# Fitting a nanobody to an Mce-associated membrane protein

How can a binder cover a largely nonpolar surface while accommodating the polar groups scattered across it? This site on an Mce-associated membrane protein from Intrasporangiaceae combines helices, strands and loops, with valines, leucines, prolines and tyrosines lying among acidic and other polar residues. Burying nonpolar surface is generally favorable, whereas a buried polar group needs a partner to replace the water it loses.

The target sequence, possibly one domain of the protein: MVSRYYRDSVQGLYDPAKTNPSFFEASSIGSALVDNVNALNAAKAQKARLTGETKLKSVQHVDTDLAKDLKASPPTVPVVTFLVCYDVTGVNVLDRSGKSIVPTSRKATGLRLLGVVNYEYPSPDGWRVAYVQPKADKC

The starting binder, a 113-residue nanobody (VHH): EVQLVESGGGVVQPGGSLRLSCVASRIPLRYFAMAWYRQTPGNQRDWLATITPKGETYYADSVKGRFTVSRDNAKNTVYLQMNSLRPEDTALYYCRDIFGRYWGQGTLVTVSS

Here is the predicted structure of the unmutated complex.
Amino acid sequence: MVSRYYRDSVQGLYDPAKTNPSFFEASSIGSALVDNVNALNAAKAQKARLTGETKLKSVQHVDTDLAKDLKASPPTVPVVTFLVCYDVTGVNVLDRSGKSIVPTSRKATGLRLLGVVNYEYPSPDGWRVAYVQPKADKC
Amino acid sequence: EVQLVESGGGVVQPGGSLRLSCVASRIPLRYFAMAWYRQTPGNQRDWLATITPKGETYYADSVKGRFTVSRDNAKNTVYLQMNSLRPEDTALYYCRDIFGRYWGQGTLVTVSS
């Protein structure tokens, strides 16, 4: 699921004018889905598009909690967490004229904690990236 | 950029009813497990009810049978119907995604004779 989330996050922005926001629903839910939809809307507003792919330099399993207790405070659902080192060097952002608009300040790598949840557990098809927490600007 | 707005609070007599609303802009709430909480002055927030993306509902024992959580996907709104209100239900009421990090301002419910 982690690899698909990062692939979809870029591929969904290859032609933003033609992308339905539902494209991201296969790999994301919750705030992670909102992040993808916001990026799509920003690309549409700027008349920009992406090319390339995000590279995953490492994916480290951090924790698994399969408890489902919706009466807890806070309520819980099955969650698997990963620490992900991603590399966006291969991702380009093009304006409507095809000129690159990638900021010179863009960090090439970053470290994120991803929560992958399953509201439909134990169905294997129910896993989605639900949230992403920035951890560092470098791996 | 994501904003959840609680509304529908007010002053009501014991035994009365209120319906609270939780509205979001720019996010489809149908993809979230949304929960209602309340807080009295000087206390922690208490969980009240949850509605899952599939529409399953769960309730704290203190409100079961009196409160009903529901969702209207067309209006992108989550509701809390509160019936048979009691003075101890007086609190500030919040909605939030169960994985959320942020609280809104809430909506105040006062139950007094």

Residues are numbered sequentially along each chain, with no antibody numbering scheme. All structures, and the effects of every sequence change, are computed predictions rather than measurements. Each variant makes replacements in the binder and is compared with the reference, the best design up to that point.

## 1. Position 54

Lys54Val, in CDR2, ranks higher than the starting design and becomes the reference. The lysine packs against target Glu120 without forming a salt bridge, and valine keeps that contact with a shorter, less flexible side chain. Nearby, binder Glu56 gains a salt bridge to target Lys68, which may contribute to the improvement.

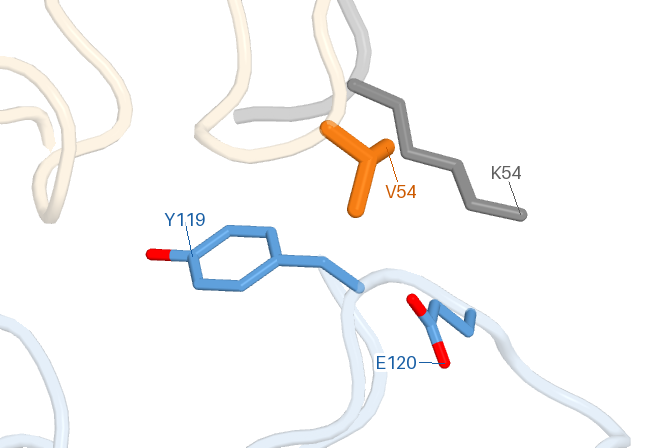
Lys54Val beside target Tyr119 and Glu120, with the old side chain gray, the new one orange and target residues blue. Only one of the repeated predictions is pictured each time, with dashes for its possible hydrogen bonds; the text counts only contacts that most of the models share.

## 2. Positions 28 and 98

With Pro28Gly in CDR1 and Ile98Thr in CDR3, the variant ranks far lower. Pro28 only grazes target Val34, while Ile98 rests on target Pro75; neither new residue holds a steady contact. The binder's framework Trp47 also trades target Leu70 and Lys71 for Pro74. A looser CDR1 or a less hydrophobic CDR3 could be responsible.

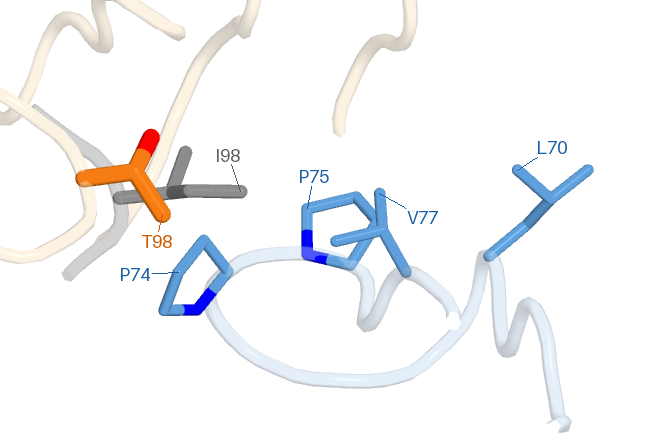
Ile98Thr with target Leu70, Pro74, Pro75 and Val77.

## 3. Positions 32 and 53

Phe32Arg and Pro53Val together come out far behind in the prediction. In the reference, Phe32 of CDR1 covers target Gly30, Ser31 and Val34, and Pro53 of CDR2 lies against target Ile29 and Tyr119. The variant has no reliable placement, so its contacts cannot be read. Charge on an uncharged patch and loss of proline's rigidity are both plausible causes.

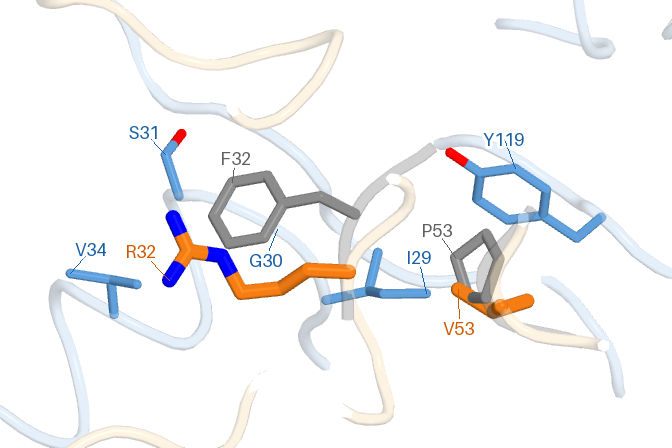
Phe32Arg and Pro53Val with target Ile29, Gly30, Ser31, Val34 and Tyr119.

## 4. Positions 30 and 101

The variant carrying Arg30Gly and Arg101Leu ranks lower. Glycine gives up the salt bridge from Arg30 in CDR1 to target Glu25. In CDR3, Arg101 has no steady partner, and leucine merely brushes target Ser31. Binder Tyr31 gains packing on target Gly30 and Val34, apparently too little to compensate, although the two replacements cannot be judged separately.

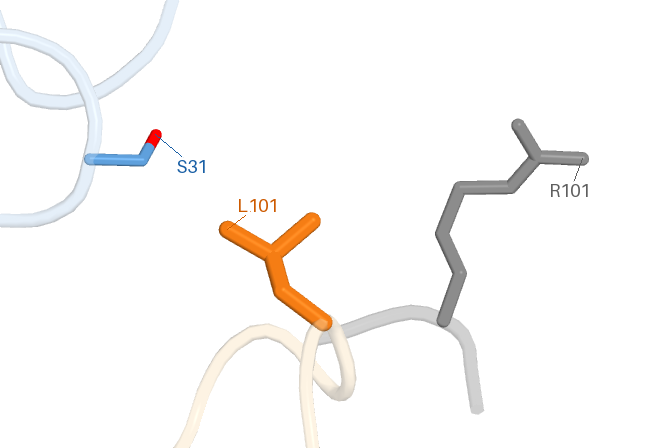
Arg101Leu beside target Ser31.

## 5. Position 98

On its own, Ile98Asn comes out behind the reference. Isoleucine's packing on target Pro75 gives way to glancing contacts with target Val77 and Tyr119, and binder Trp47 shifts much as in variant 2. A polar amide seems a poor substitute for hydrocarbon among these neighbors.

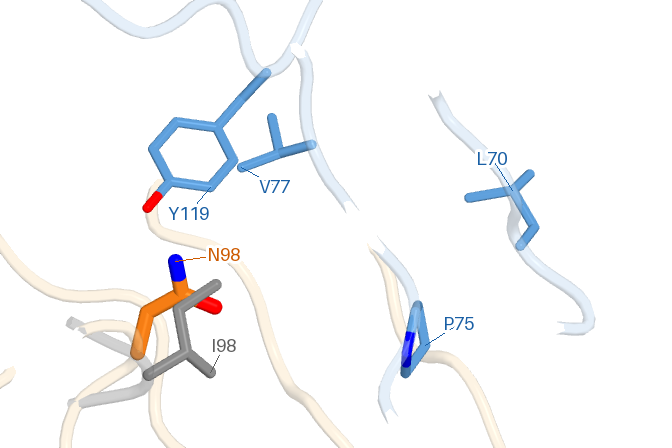
Ile98Asn with target Leu70, Pro75, Val77 and Tyr119.

## 6. Positions 54 and 98

Combining Val54Lys with Ile98Pro ranks far lower. The restored lysine makes no steady contact where valine meets target Glu120, and proline loses the hold on target Pro75. Proline also restricts the backbone, which may distort CDR3. Both changes could contribute, since reversing variant 1 and replacing Ile98 each look unfavorable.

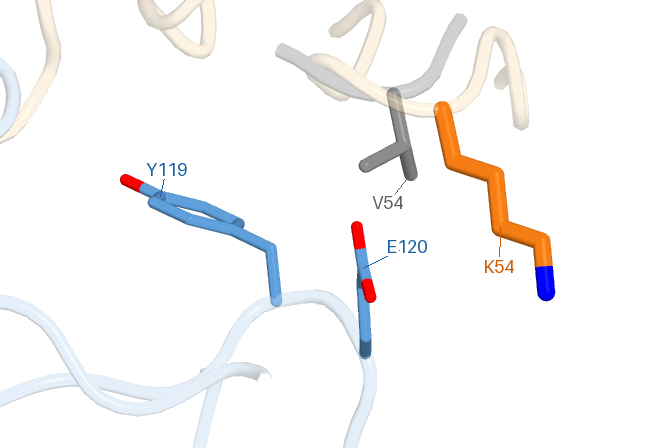
Val54Lys beside target Tyr119 and Glu120.

## 7. Positions 31 and 52

Tyr31Phe in CDR1 and Thr52Asp in CDR2 leave the ranking about level, and the reference stays. Phenylalanine loses the hydrogen bond to target Glu25 but keeps the packing on Glu25 and Leu33 and the backbone hydrogen bond with Gly30. Aspartate packs against target Tyr119, which threonine only skims, while the salt bridge from binder Glu56 to target Lys68 disappears. The tyrosine hydroxyl may be dispensable, or gains and losses may cancel.

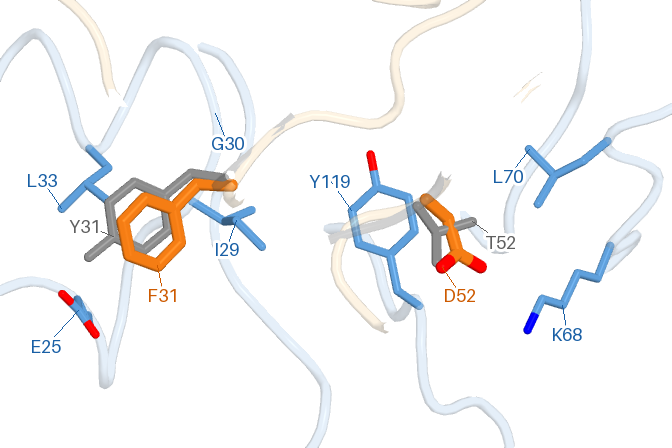
Tyr31Phe and Thr52Asp with target Glu25, Gly30, Leu33, Lys68 and Tyr119.

## 8. Positions 33 and 54

Ala33Asp with Val54Leu falls far behind in the prediction. Ala33, in CDR1, sits against target Tyr119 and Val54 against target Glu120, but the variant cannot be placed with confidence. Burying a carboxylate against the tyrosine ring could be costly, though the larger leucine is not ruled out as a cause.

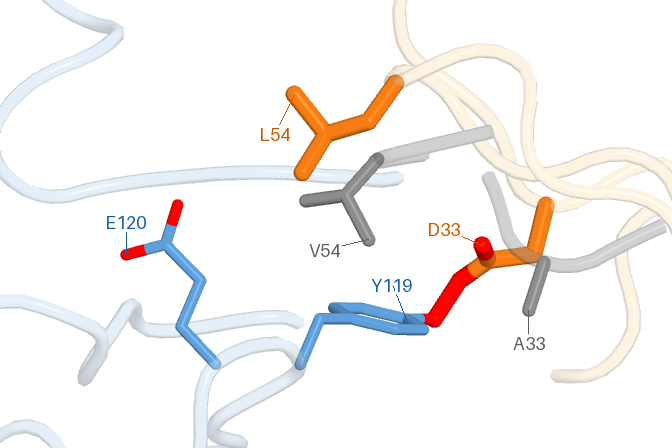
Ala33Asp and Val54Leu with target Tyr119 and Glu120.

## 9. Position 53

Pro53Asp alone ranks far lower. Proline's ring packs against target Ile29 and Tyr119, and with aspartate no dependable arrangement of the complex emerges. This isolates position 53 as sensitive. Together with variant 3, it suggests that proline supplies both a compact nonpolar surface and a useful loop shape.

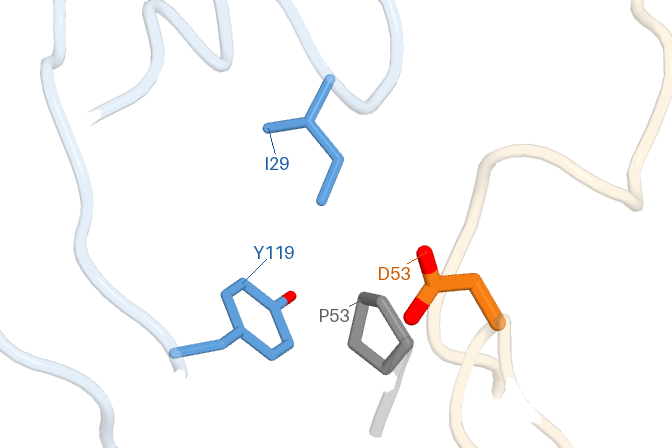
Pro53Asp with target Ile29 and Tyr119.

## 10. Position 99

Phe99Met, in CDR3, comes out behind. Phenylalanine spans target Val77, Val117 and Tyr131, whereas methionine keeps Val117 and Tyr131 but loses Val77. In this arrangement, a flexible chain seems to cover the patch less well than the ring, even though both are hydrophobic.

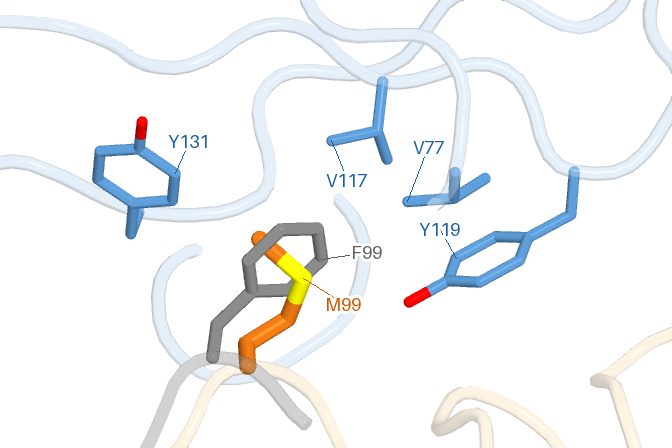
Phe99Met with target Val77, Val117, Tyr119 and Tyr131.

## 11. Positions 26 and 31

Arg26Gln and Tyr31Trp, both in CDR1, come out ahead, and this variant becomes the reference. Neither residue at 26 has a steady target contact. Tryptophan leaves target Glu25, keeps the backbone hydrogen bond with Gly30, and spreads across Leu33, Val34 and Val37. Broader cover of this nonpolar helix face is a plausible explanation, but removing the arginine's charge may also matter.

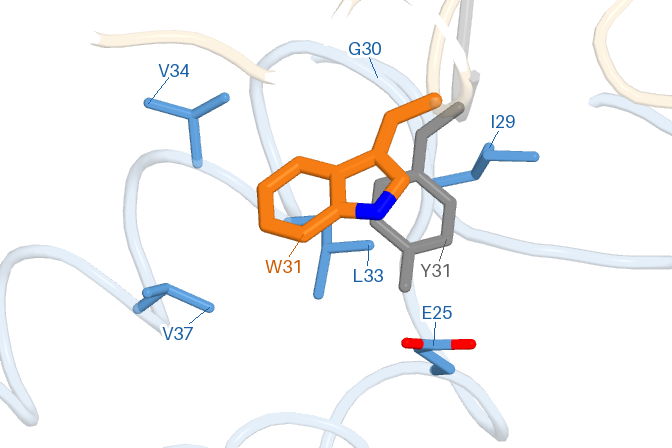
Tyr31Trp with target Glu25, Gly30, Leu33, Val34 and Val37.

## 12. Position 32

The single replacement Phe32Tyr ranks lower. Both rings pack on target Gly30, Ser31 and Val34, but the variant loses a hydrogen bond that the current reference makes from binder Arg101 to target Ser31. The added hydroxyl may disturb its surroundings without finding a partner of its own.

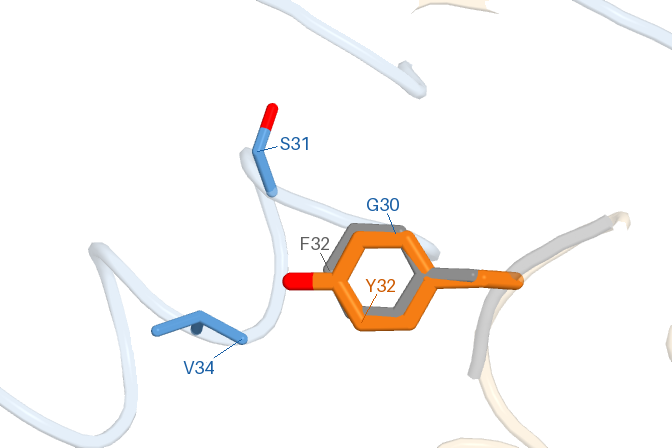
Phe32Tyr with target Gly30, Ser31 and Val34.

## 13. Positions 32 and 98

Pairing Phe32Tyr with Ile98Met puts the variant far behind. Tyrosine behaves as before, and binder Arg101 again loses its bond to target Ser31. Ile98, now packed on target Val77, gives way to a methionine that only grazes Pro75, Thr76 and Val77. The drop exceeds that for Phe32Tyr alone, suggesting that isoleucine's branched shape matters as well as its hydrophobicity.

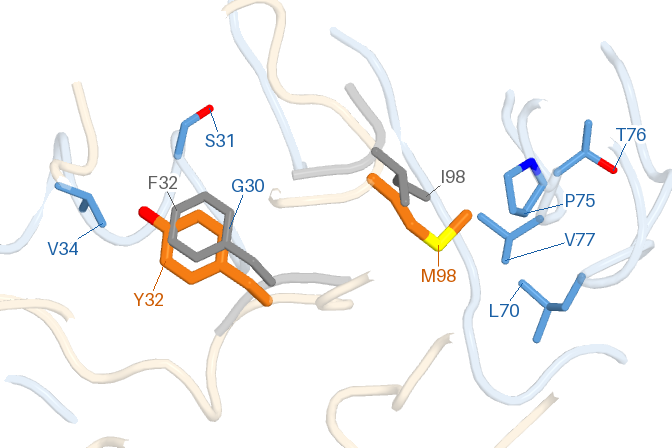
Phe32Tyr and Ile98Met with target Gly30, Ser31, Val34, Pro75, Thr76 and Val77.

## 14. Positions 32 and 53

Phe32His with Pro53Leu ranks far lower. The reference's packing around target Gly30 and Tyr119 has no counterpart to inspect, because the variant's placement is too uncertain. Histidine is more polar than phenylalanine, and leucine lacks proline's backbone constraint. Each position has already proved sensitive alone, so either could explain the result.

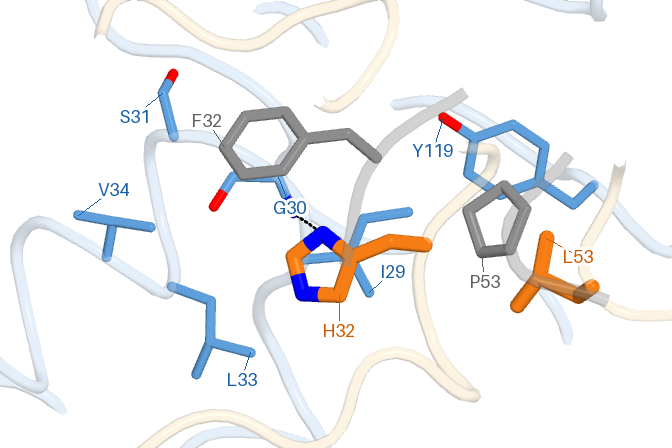
Phe32His and Pro53Leu with target Ile29, Gly30, Ser31, Val34 and Tyr119.

## 15. Position 58

Tyr58Asn, in CDR2, comes out roughly even with the reference and is not carried forward. Asparagine keeps the contact with target Leu70 and adds one with Lys71. An aromatic ring appears unnecessary for meeting this target loop here.

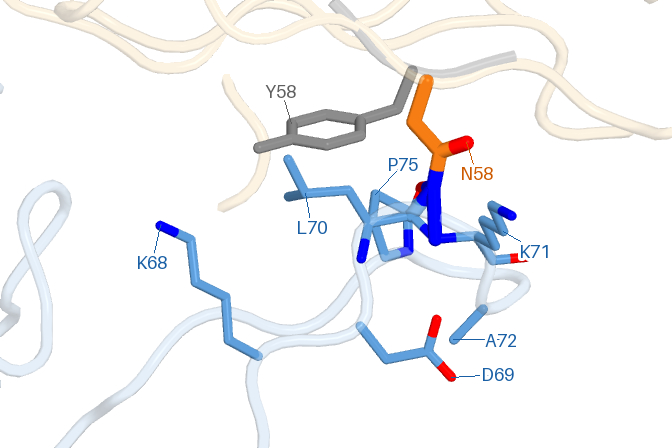
Tyr58Asn beside target Lys68, Leu70, Lys71 and Pro75.

## 16. Positions 31 and 33

With Trp31Leu and Ala33Trp, the variant ranks higher and becomes the reference. Leucine packs on target Glu25, giving up the helix contacts and backbone hydrogen bond of Trp31. Where alanine touches only target Tyr119, the new tryptophan reaches Leu70, Pro75, Val77 and Tyr119 and hydrogen-bonds to the Tyr119 backbone. An indole suits such a spot, offering a broad nonpolar face and an NH donor.

The binder also shifts on the target. Its framework Val2 now packs on target Val34 and Val37 and makes a backbone hydrogen bond to Asn38. Meanwhile, binder Arg30 loses its salt bridge to target Glu25, and Ile27 and Phe32 lose packing on target Val34 and Ser31, respectively. Trp33 is a tempting explanation, but the gain belongs to the pair and the new arrangement.

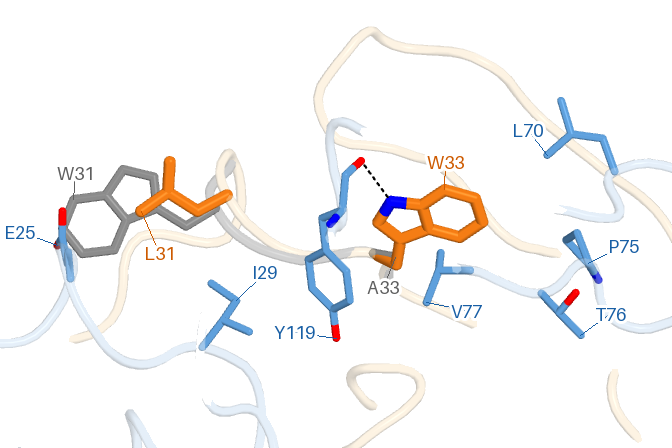
Trp31Leu and Ala33Trp with target Glu25, Leu70, Pro75, Val77 and Tyr119, the old binder laid onto the new pose.

## 17. Position 27

Ile27Val, in CDR1, comes out behind in the prediction. Isoleucine lightly touches target Val34 and Val37, while valine packs on Val37. These contacts do not explain the decline.

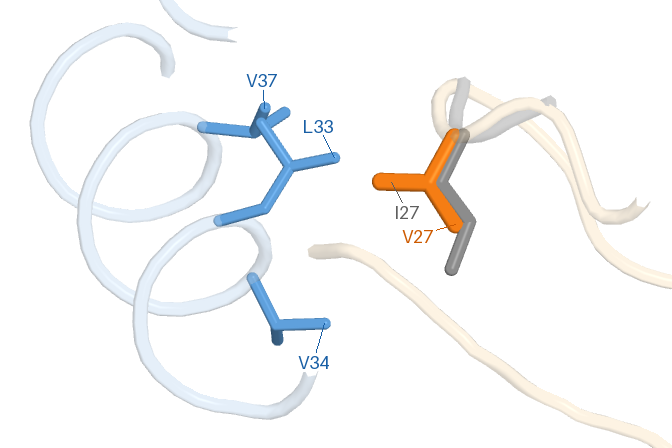
Ile27Val with target Leu33, Val34 and Val37.

## 18. Position 99

Phe99Thr ranks about the same, so the reference stands. In the shifted complex, phenylalanine covers target Val77, Val79, Val117, Tyr119, Ala130 and Tyr131, and its backbone hydrogen-bonds to Ser31. Threonine retains only the Val117 and Tyr119 packing but hydrogen-bonds to Tyr119. Binder Ile27 gains packing on target Val34 and Val37, and binder Arg101 adds a backbone hydrogen bond to Ser31. These gains may offset the lost ring, so variant 10 does not establish a general need for an aromatic residue here.

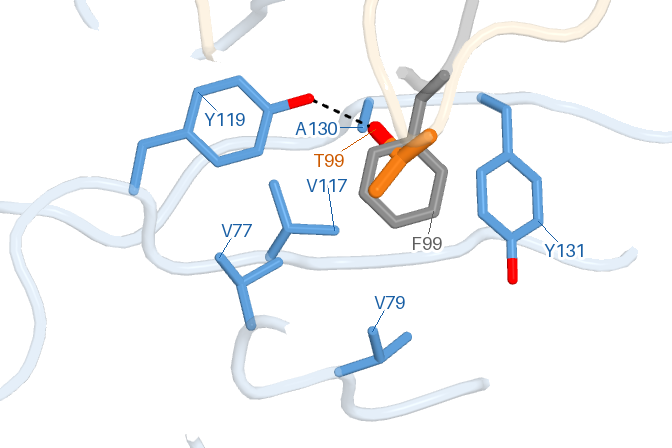
Phe99Thr with target Val77, Val79, Val117, Tyr119, Ala130 and Tyr131.

## The final design and what this target wants

The best design is variant 16, which ranks far higher than the start and has a confidently predicted interface. Relative to the starting sequence, it carries Arg26Gln, Tyr31Leu, Ala33Trp and Lys54Val.

Its sequence: EVQLVESGGGVVQPGGSLRLSCVASQIPLRLFWMAWYRQTPGNQRDWLATITPVGETYYADSVKGRFTVSRDNAKNTVYLQMNSLRPEDTALYYCRDIFGRYWGQGTLVTVSS

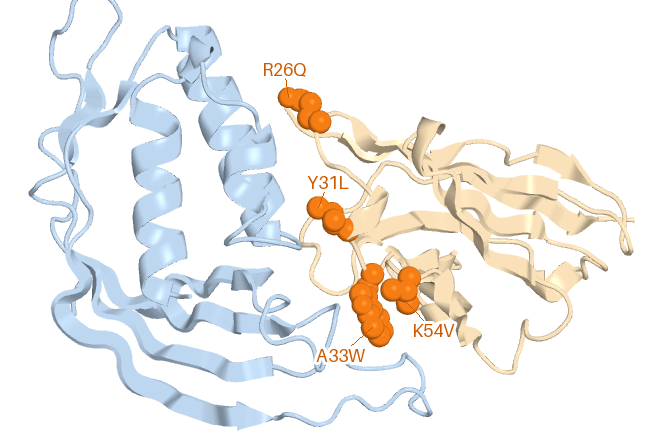
The final complex, with the target pale blue, the binder pale orange and side chains that differ from the start shown as orange spheres.

The predictions favor nonpolar cover around target Pro75, Val77 and Tyr119. On the binder, that means tryptophan at 33, tested only together with leucine at 31, and branched isoleucine at 98, supported by framework Trp47 on the adjacent target loop. Binder Phe99 extends across the target's strands, although threonine does about as well in the final arrangement.

On the helical side, the predictions favor binder Phe32 against target Ile29, Gly30 and Leu33, with binder Val2 on target Val34 and Val37. Polar side chains have partners in the final model: binder Gln26 with target Asn41, Asp97 with target Tyr119, and Arg101 with target Asp35. Isoleucine is preferred to valine at binder position 27, and valine to lysine at 54. Proline at 53 is worth keeping, though it was tested only before the shift, while 58 tolerated asparagine at that stage.

The clearest things to avoid, by these predictions, are aspartate at binder position 53, tyrosine at 32, asparagine or methionine at 98, and methionine at 99. Charged residues at 32 or 33 are also suspect, but were tried only alongside other replacements.